Questions and answers on an antibody against the FMN-binding negative transcriptional regulator from Sphingomonadaceae

The target is the FMN-binding negative transcriptional regulator from Sphingomonadaceae, numbered from the first residue shown: MADLFERFEPVDARDFIAEYPLAWLLATGGQANEAAQLPLLGEYGADDDLVSLLGHIPRRHPLVPALEARPAGLVLFQGPQAYISPNQAGIRNWAPTWNFMQLSIEVEIEFLPGTTGAALSALVHQMEKRRPNPWNAGELGDRYDVLEQRVIAFRAQVKRLVGRFKLGQDEQPDVRASIIRSLDDRPLASWMRRFEDRDGGVS
The starting antibody, a heavy and a light variable domain, each numbered in sequence along its own chain: VH: EVQLVQSGAEVKKPGESLRISCKGSGYTSTFYLDSWVRQMPGKGLEWMGRILPSTGKTNYSPSFQGHVTLSADKSISTAYLQWSSLKASDTAIYYCARHDVTTPDYRESWGQGTLVTVSS VL: DIQMTQSPSSLSASVGDRVTITCRASQSIRSFLNWYQQKPGKAPKLLIYASSKLESGVPSRFSGRLSGTDFTLTISSLQPEDFATYYCQQNKQKLPTFGQGTKVEIK

Predicted complex (target, then binder):
Amino acid sequence: MADLFERFEPVDARDFIAEYPLAWLLATGGQANEAAQLPLLGEYGADDDLVSLLGHIPRRHPLVPALEARPAGLVLFQGPQAYISPNQAGIRNWAPTWNFMQLSIEVEIEFLPGTTGAALSALVHQMEKRRPNPWNAGELGDRYDVLEQRVIAFRAQVKRLVGRFKLGQDEQPDVRASIIRSLDDRPLASWMRRFEDRDGGVS
Amino acid sequence: EVQLVQSGAEVKKPGESLRISCKGSGYTSTFYLDSWVRQMPGKGLEWMGRILPSTGKTNYSPSFQGHVTLSADKSISTAYLQWSSLKASDTAIYYCARHDVTTPDYRESWGQGTLVTVSS
Amino acid sequence: DIQMTQSPSSLSASVGDRVTITCRASQSIRSFLNWYQQKPGKAPKLLIYASSKLESGVPSRFSGRLSGTDFTLTISSLQPEDFATYYCQQNKQKLPTFGQGTKVEIK
Repeated sequence: MADLFERFEPVDARDFIAEYPLAWLLATGGQANEAAQLPLLGEYGADDDLVSLLGHIPRRHPLVPALEARPAGLVLFQGPQAYISPNQAGIRNWAPTWNFMQLSIEVEIEFLPGTTGAALSALVHQMEKRRPNPWNAGELGDRYDVLEQRVIAFRAQVKRLVGRFKLGQDEQPDVRASIIRSLDDRPLASWMRRFEDRDGGVS
Repeated sequence: EVQLVQSGAEVKKPGESLRISCKGSGYTSTFYLDSWVRQMPGKGLEWMGRILPSTGKTNYSPSFQGHVTLSADKSISTAYLQWSSLKASDTAIYYCARHDVTTPDYRESWGQGTLVTVSS
Repeated sequence: DIQMTQSPSSLSASVGDRVTITCRASQSIRSFLNWYQQKPGKAPKLLIYASSKLESGVPSRFSGRLSGTDFTLTISSLQPEDFATYYCQQNKQKLPTFGQGTKVEIK
């Protein structure tokens, strides 16, 4: 059962990160009780494996000196989640649960002080490219210098990635269908549907 | 693999204009910074300035502000360093360096250098 | 401007010697310091970034350390190919500056 919820494809992590880019970054290498919630861009290898994450953080954040000294960190992505009632399952002798998605990523942090402007521009491009009338960071003019000075870019090199996708894979098909119909959280329902095909092993 | 190739050596007279170039190959994005570094004969390295082609933003060292202009054409992955009026003291080797933040394997690349000689 | 004061300006050493080069920043730059190697007629090559992290392909005999505003590059056992000029560079923000360089000559 534990292995069932840790089964996913590289494209699942890619799509998860793209849909839910706001993640927790924690320092883990020493005196660290420092954490921040930050938007992160995935960087992928030739086979869609996550290689690293690109982000930025306020220069005065306590994470900066902590990770400079001890660059070991943990990145936690959290996707859609919900409590699932037995009423939603359609069976009253069924144990309630939480459905959820998460990635837990051991990283090594590298700060990129000389390229913070390029990292900001890349993030803005990623967030704006599918919007009507996309905004470009160059439109800030002189204010760009002020914003760039306040933050520092970093790359989090992936050392180990663990995903947990509790999406009803262990439920009977009629129970899964009942839960999907009952969910107000449509992204969670969509992810539950996405993982239905994984039980068959047919690609 | 990525590469930066600079334009060839130049021999000029004081007061003439000049533009030299630095062209990248193998780069798949425009999210990089291009920097220019001067090395006068027998001297150390001097940071001149940088350009972010994705936004057009430039930053200059105070020593070069107003004397040189940085520009770029991101559609051909090329940066330019330009003088409107060369001085004899501009005789040096000029390097370009590129830092691509979206390609971890290509953290920093340097061009081969362009020798600029300014003499009467 | 953040000034980088590099010492010595030159040194001579034998193959196998331990060599130490020092840079001092005029103000705090935290760990945002690079070390470069330049051989005659060649472009500079990045050796160490973030004061102590080796660039890919750089031999482990190179190491970097910081204490406050003082930074050191150490070559633990000098090799013939290490004959070069070494530069520190602060890269804290948008106006990087180089030290004046240290020429390492093999005796």
Every structure here is a computer model, and every verdict on whether a swap helps, hurts or leaves binding alone is also computed, not measured at the bench.

Q: Up, down, or flat: where does predicted binding go after heavy Leu52→Ser together with light Phe32→Tyr, with the starting design as the reference?

A: Down, by a large margin in the prediction. In the reference, heavy Leu52, in CDR-H2, rests against the target's Gly117, Ala118 and Tyr144, while light Phe32, in CDR-L1, covers Glu68, Phe111, Pro113 and Ile152. With both swaps the model finds no reliable placement for either new residue. Both add polarity where the old contacts are largely greasy, a likely reason for the drop, though the pair can't be separated. The starting design stays the reference.

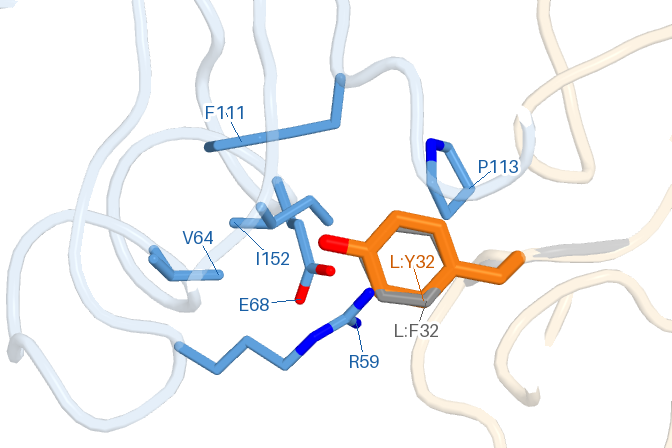
Light Phe32→Tyr laid onto the earlier design's pose, with the old side chain in gray, the new one in orange and the target's Arg59, Val64, Glu68, Phe111, Pro113 and Ile152 in blue. Only one of the repeated predictions is pictured each time, with dashes for its possible hydrogen bonds; the description keeps to bonds found in a majority of the models.

Q: If you tried heavy Thr103→Ser and light Lys94→Phe in the binder, what outcome for binding would you anticipate?

A: An improvement, the model predicts. Light Lys94, in CDR-L3, forms a salt bridge with the target's Asp145; Phe94 gives that up and lies against Asp145, Glu148 and Gln149 instead. Heavy position 103, in CDR-H3, only grazes the target's Arg155 before and after. The broader contact of the aromatic ring may outweigh the lost charge pair, but the two swaps are not tested apart. Both are carried forward into the new reference.

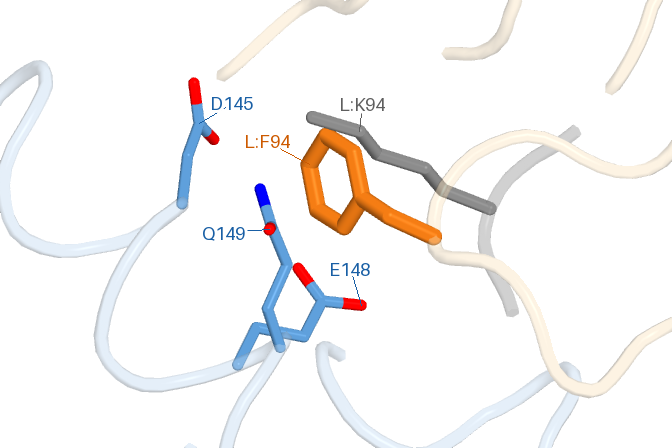
Light Lys94→Phe, with the target's Asp145, Glu148 and Gln149.

Q: Is the heavy Phe31→Ile variant worse at binding the target than the reference?

A: Yes, it is predicted to be much worse. Heavy Phe31, in CDR-H1, sits on the target's Ser121, Ala122 and His125. Ile31 keeps Ala122 and His125, loses Ser121 and picks up Ala118. The contact list hardly shrinks, so it doesn't fully explain so large a drop; the loss of a flat aromatic ring beside His125 is a plausible part of it. Phe31 stays in the reference.

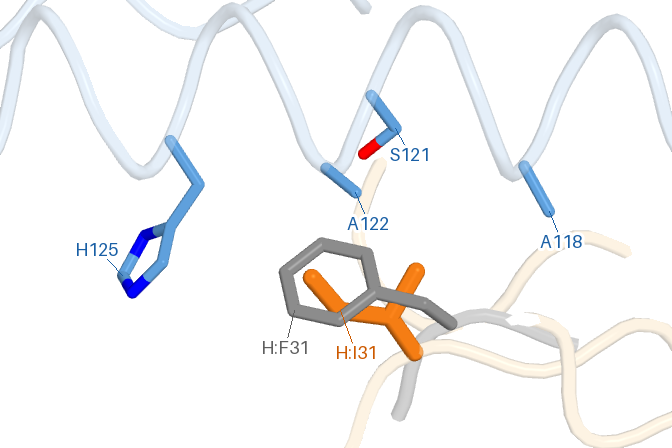
Heavy Phe31→Ile, with the target's Ala118, Ser121, Ala122 and His125.

Q: Weaker or stronger: the binder with heavy His99→Gln?

A: Neither; predicted binding is about the same. Heavy residue 99, in CDR-H3, leans on the target's Thr115 as His and does so again as Gln. Both side chains are polar and of middling size, which probably explains why the exchange costs nothing. It gains nothing either, so the reference keeps His99.

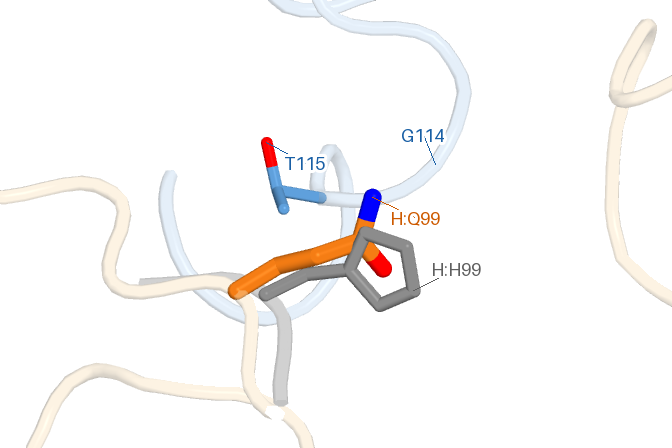
Heavy His99→Gln, with the target's Gly114 and Thr115.

Q: Say whether light Arg30→Val with light Asn91→Phe raises binding.

A: It doesn't; the prediction lowers it severely. Light Arg30, in CDR-L1, pairs its positive charge with the target's Glu68 and touches Pro65. Light Asn91, in CDR-L3, touches Pro113. In the variant neither new residue has a position the model can vouch for. Val cannot form the salt bridge, and Phe91 is much bulkier than Asn, but which of these matters more is left open. The reference is unchanged.

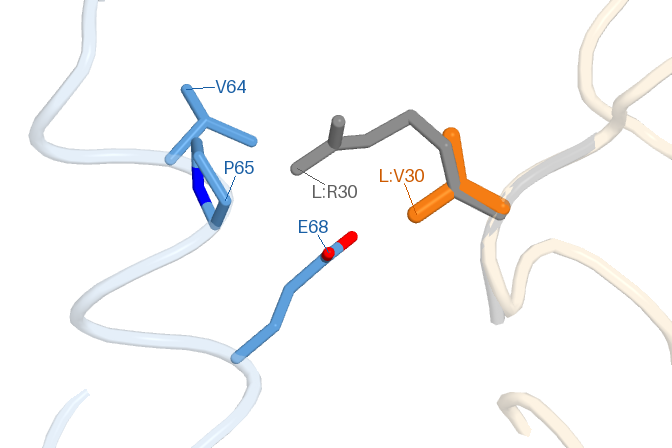
Light Arg30→Val laid onto the earlier design's pose, with the target's Val64, Pro65 and Glu68.

Q: In terms of binding, is the variant with light Arg30→Tyr and light Phe32→Tyr an improvement or a regression over the reference?

A: A regression, plain but not extreme, in the prediction. Tyr30 holds no lasting contact with the target, so Arg30's salt bridge to Glu68 is gone. Tyr32 gains a hydrogen bond to Glu68 and keeps Pro113 and Ile152, but loses Phe111. Nearby, light Ser31 drops its hydrogen bond to Glu68 and light Asn91 leaves Pro113. The new hydrogen bond seems not to repay the lost charge pair and contacts. Neither swap is kept.

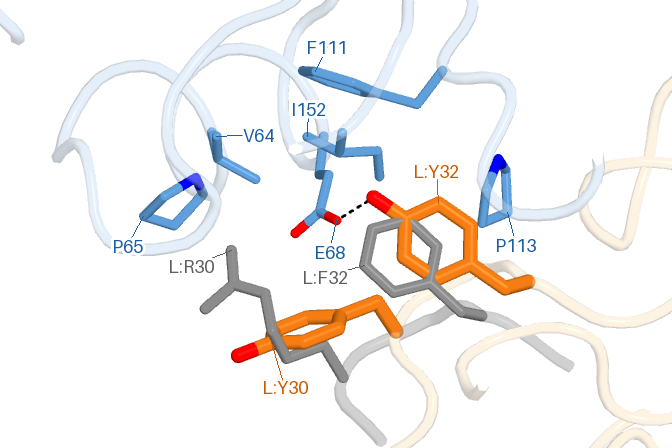
Light Arg30→Tyr and Phe32→Tyr, with the target's Val64, Pro65, Glu68, Phe111, Pro113 and Ile152.

Q: Up, down, or flat: binding after heavy Phe31→Asn and heavy Lys57→Gly?

A: Down, and far down, by the model's estimate. Phe31 covers the target's Ser121, Ala122 and His125, and heavy Lys57, in CDR-H2, forms a salt bridge with Asp145. Asn is small and polar, and Gly has no side chain to carry a charge. The model gives no dependable arrangement for either, so this step alone cannot say which loss hurts more. The reference stands.

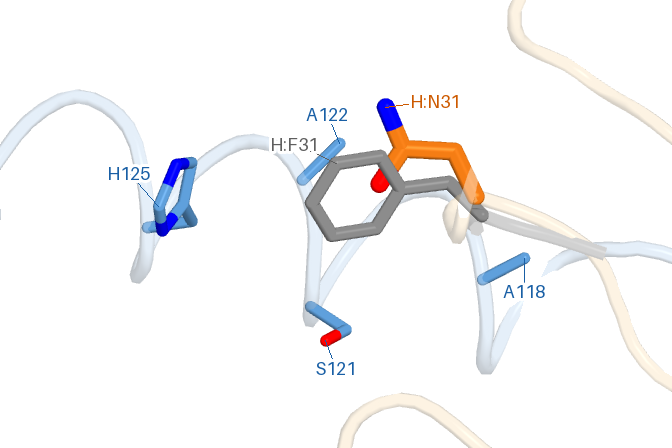
Heavy Phe31→Asn, from the variant that also has Lys57→Gly, with the target's Ala118, Ser121, Ala122 and His125.

Q: If you tried heavy Phe31→Asn on its own, what outcome for binding would you anticipate?

A: A decline, again predicted to be large. Asn31 makes a hydrogen bond to the backbone of the target's Ala118 and touches that residue, but leaves Ser121, Ala122 and His125. Elsewhere, heavy Ser54 loses a backbone hydrogen bond to Asn136 and heavy Val101 loses Ala119. One hydrogen bond appears a poor trade for the aromatic contact. Here the swap stands alone, so the drop belongs to it, and Phe31 stays.

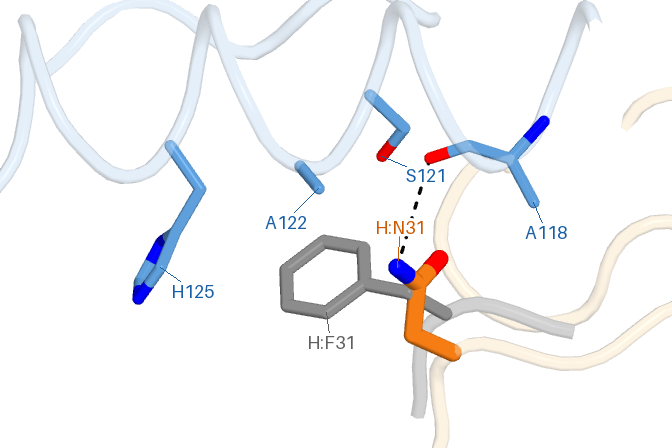
Heavy Phe31→Asn as a single swap, with the target's Ala118, Ser121, Ala122 and His125.

Q: Is the variant with heavy Phe31→Leu and light Phe32→Met worse at binding the target than the reference?

A: Yes, much worse in the prediction. Both swaps keep a greasy side chain but remove an aromatic ring, one from the patch at Ser121, Ala122 and His125, the other from the patch at Glu68, Phe111, Pro113 and Ile152. The model cannot place either replacement with confidence. Greasiness alone may not be enough at these positions, though the shares of blame are unknown. Both Phe residues remain.

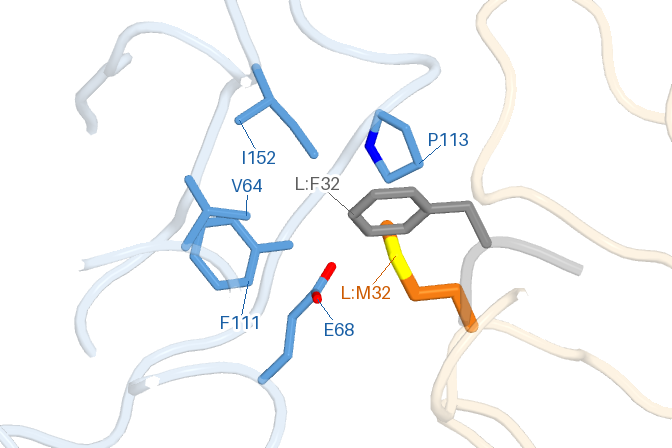
Light Phe32→Met, with the target's Val64, Glu68, Phe111, Pro113 and Ile152.

Q: Weaker or stronger: the binder with heavy Ser54→Tyr and heavy Thr102→Glu?

A: Weaker, and by a wide margin, according to the model. Heavy Ser54, in CDR-H2, has hydrogen bonds to the target's Ser121 and, through its backbone, to Asn136. Tyr54 turns to His125 instead, with a hydrogen bond and packing. Heavy Thr102, in CDR-H3, skims Glu43 and Arg155; Glu102 holds neither. Contacts also vanish at heavy Val101, heavy Arg107 and light Ser31. The bulk of Tyr may disturb the fit, but the swaps are not separated. The reference is kept.

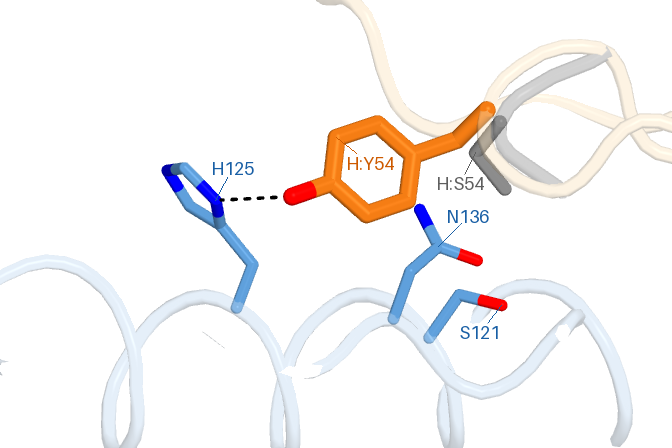
Heavy Ser54→Tyr, with the target's Ser121, His125 and Asn136.

Q: Say whether heavy Leu52→Asp with light Arg30→Lys raises binding.

A: It doesn't; predicted binding falls steeply. Asp52 trades Leu52's contacts with the target's Gly117, Ala118 and Tyr144 for a hydrogen bond to Ser121. Lys30 keeps the positive charge of Arg30 but only just reaches Glu68, and light Ser31 and Asn91 lose contacts as well. Putting a charge where a greasy side chain sat is a likely cost, though Lys30 may share in it. Neither swap is carried on.

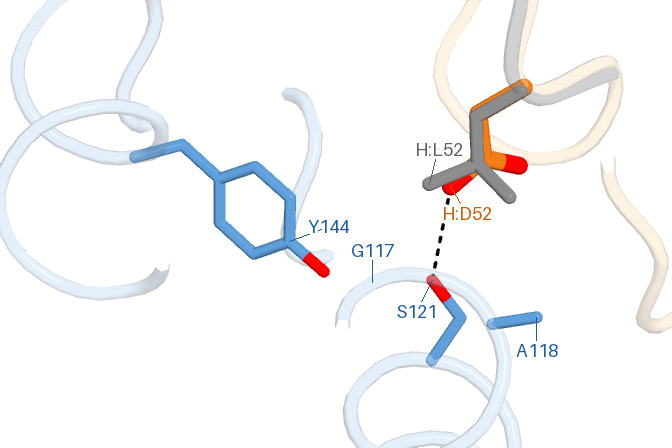
Heavy Leu52→Asp, with the target's Gly117, Ala118, Ser121 and Tyr144.

Q: In terms of binding, is the variant with light Arg30→Val and light Tyr49→Lys an improvement or a regression over the reference?

A: Neither; it is predicted to perform on par. Val30 rests on the target's Glu68 without a salt bridge. Light Tyr49, a framework residue, touches Glu110, and Lys49 forms a salt bridge with it. Meanwhile heavy Arg107 loses its own salt bridge to Glu110, and heavy Ser103 gains a backbone hydrogen bond to Arg155. Gains and losses may simply cancel. The reference keeps Arg30 and Tyr49.

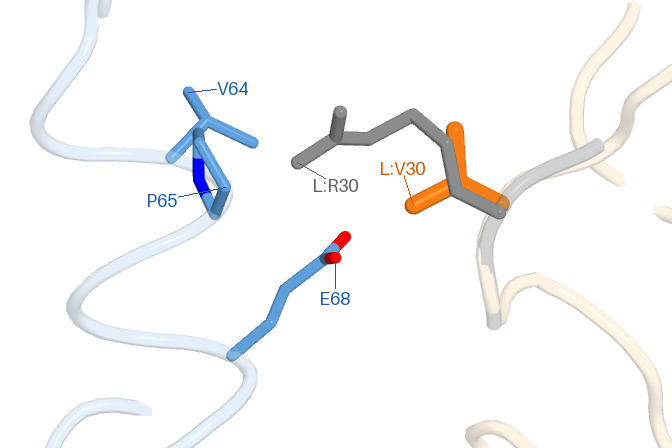
Light Arg30→Val, from the variant that also has Tyr49→Lys, with the target's Val64, Pro65 and Glu68.

Q: Up, down, or flat: binding after heavy Thr55→Ile?

A: Up, the model predicts. Heavy Thr55, in CDR-H2, touches the target's Ala137 and Gly138. Ile55 keeps both and adds Tyr144, while heavy His99 gains contact with Gly114. A larger, greasier side chain probably suits this spot better, and as a single swap it earns the gain by itself. Ile55 joins the reference.

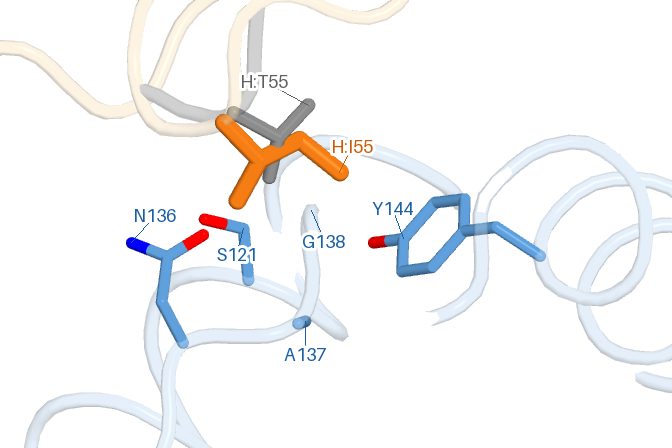
Heavy Thr55→Ile, with the target's Ser121, Asn136, Ala137, Gly138 and Tyr144.

Q: If you tried light Ser31→Asp and light Asn91→Phe, what outcome for binding would you anticipate?

A: A decline, and a heavy one by prediction. Light Ser31, in CDR-L1, has a hydrogen bond to the target's Glu68; Asp31 puts a second negative charge close to it. Phe91 still touches Pro113, as Asn91 does. Contacts also disappear at heavy Leu33, heavy His99 and light Arg30. Repulsion between like charges is a reasonable suspect, but Phe91 is not cleared. The reference stays put.

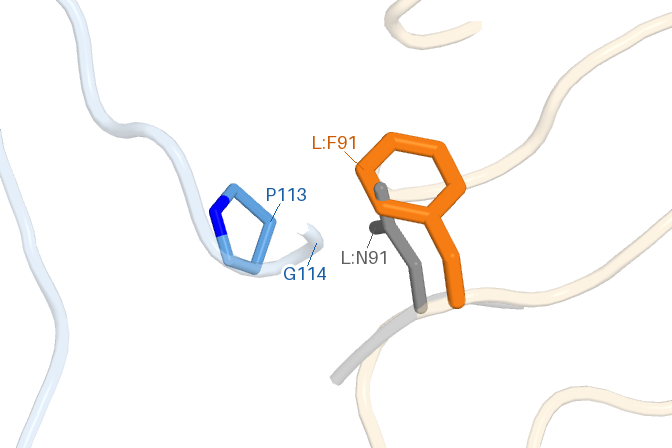
Light Asn91→Phe, with the target's Pro113 and Gly114.

Q: Is the variant with heavy Asp105→Asn and light Lys92→Asn worse at binding the target than the reference?

A: No, it is predicted to be better. Light Lys92, in CDR-L3, has a backbone hydrogen bond to the target's Arg59. Asn92 keeps it and adds one from its side chain, and it no longer sets a positive charge near Arg59, which may help. Heavy residue 105, in CDR-H3, has no steady contact either way. Light Ser31 gains a backbone hydrogen bond to Glu68, while heavy His99 and light Tyr49 each lose a contact. The credit can't be divided; both swaps enter the reference.

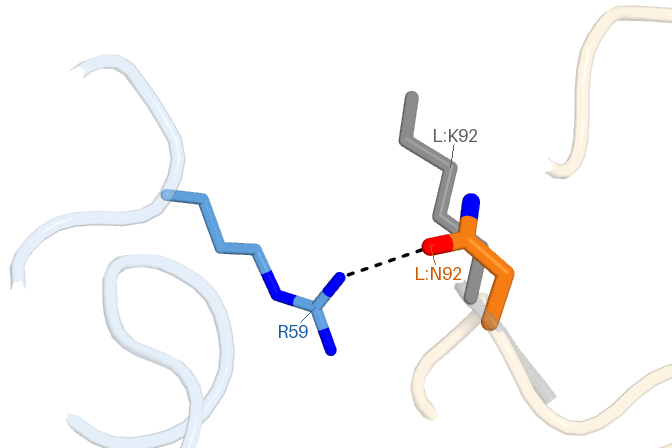
Light Lys92→Asn, with the target's Arg59.

Q: Weaker or stronger: the binder with heavy Tyr106→Ala?

A: Neither; the prediction is level with the reference. Heavy Tyr106, in CDR-H3, has no steady contact with the target, and Ala106 has none either. Removing a large side chain that isn't touching the target would be expected to matter little. The reference keeps Tyr106.

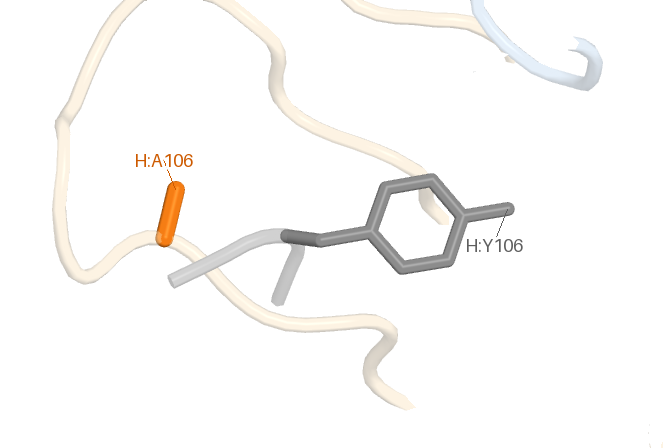
Heavy Tyr106→Ala, with the old binder laid onto the new pose and no target residue close enough to be drawn.

Q: Which design is the best overall?

A: The reference that includes heavy Asn105 and light Asn92. It differs from the start by heavy Thr55→Ile, Thr103→Ser and Asp105→Asn, and light Lys92→Asn and Lys94→Phe, and is predicted to bind far better than the start.
The best design, heavy and light: VH: EVQLVQSGAEVKKPGESLRISCKGSGYTSTFYLDSWVRQMPGKGLEWMGRILPSIGKTNYSPSFQGHVTLSADKSISTAYLQWSSLKASDTAIYYCARHDVTSPNYRESWGQGTLVTVSS VL: DIQMTQSPSSLSASVGDRVTITCRASQSIRSFLNWYQQKPGKAPKLLIYASSKLESGVPSRFSGRLSGTDFTLTISSLQPEDFATYYCQQNNQFLPTFGQGTKVEIK

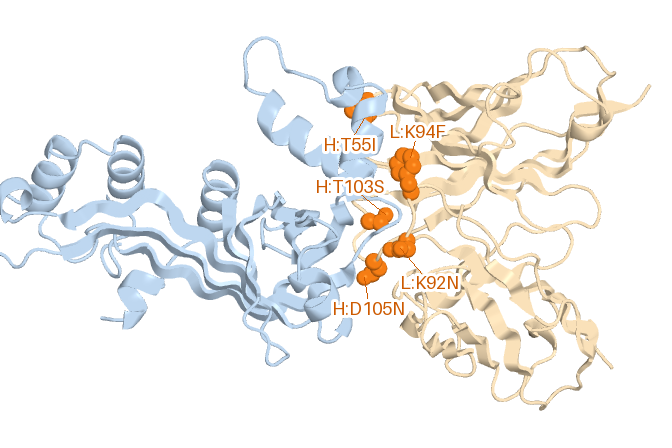
The whole final complex, with the target in pale blue, the binder in pale orange and the side chains that differ from the start as orange spheres.

Q: What does this target want from a binder?

A: The predictions favor an aromatic Phe at heavy 31, against Ser121, Ala122 and His125: Ile and Asn each fail there alone, and Leu fails in company. They favor greasy side chains at heavy 52 and 55, near Tyr144; Ile55 is the one gain that rests on a single swap. Light Phe32 looks worth keeping, though its replacements were only tried alongside other swaps.

Around the target's acidic residues, the modelled salt bridges of heavy Arg50 with Glu148 and heavy Lys57 with Asp142 and Asp145 are sensible to keep, though neither is tested alone. Light Arg30 pairs with Glu68, yet Val30 comes out level beside Lys49, so it may be replaceable in the right setting. Light Phe94 and Asn92 are favored, each with the doubt that a heavy-chain swap came along.

What to avoid, by these predictions, is a polar or charged residue at heavy 52, the loss of the ring at heavy 31, and, more tentatively, extra negative charge near Glu68 or a bulky Tyr at heavy 54. Heavy 99 and 106 tolerate the one change tried at each.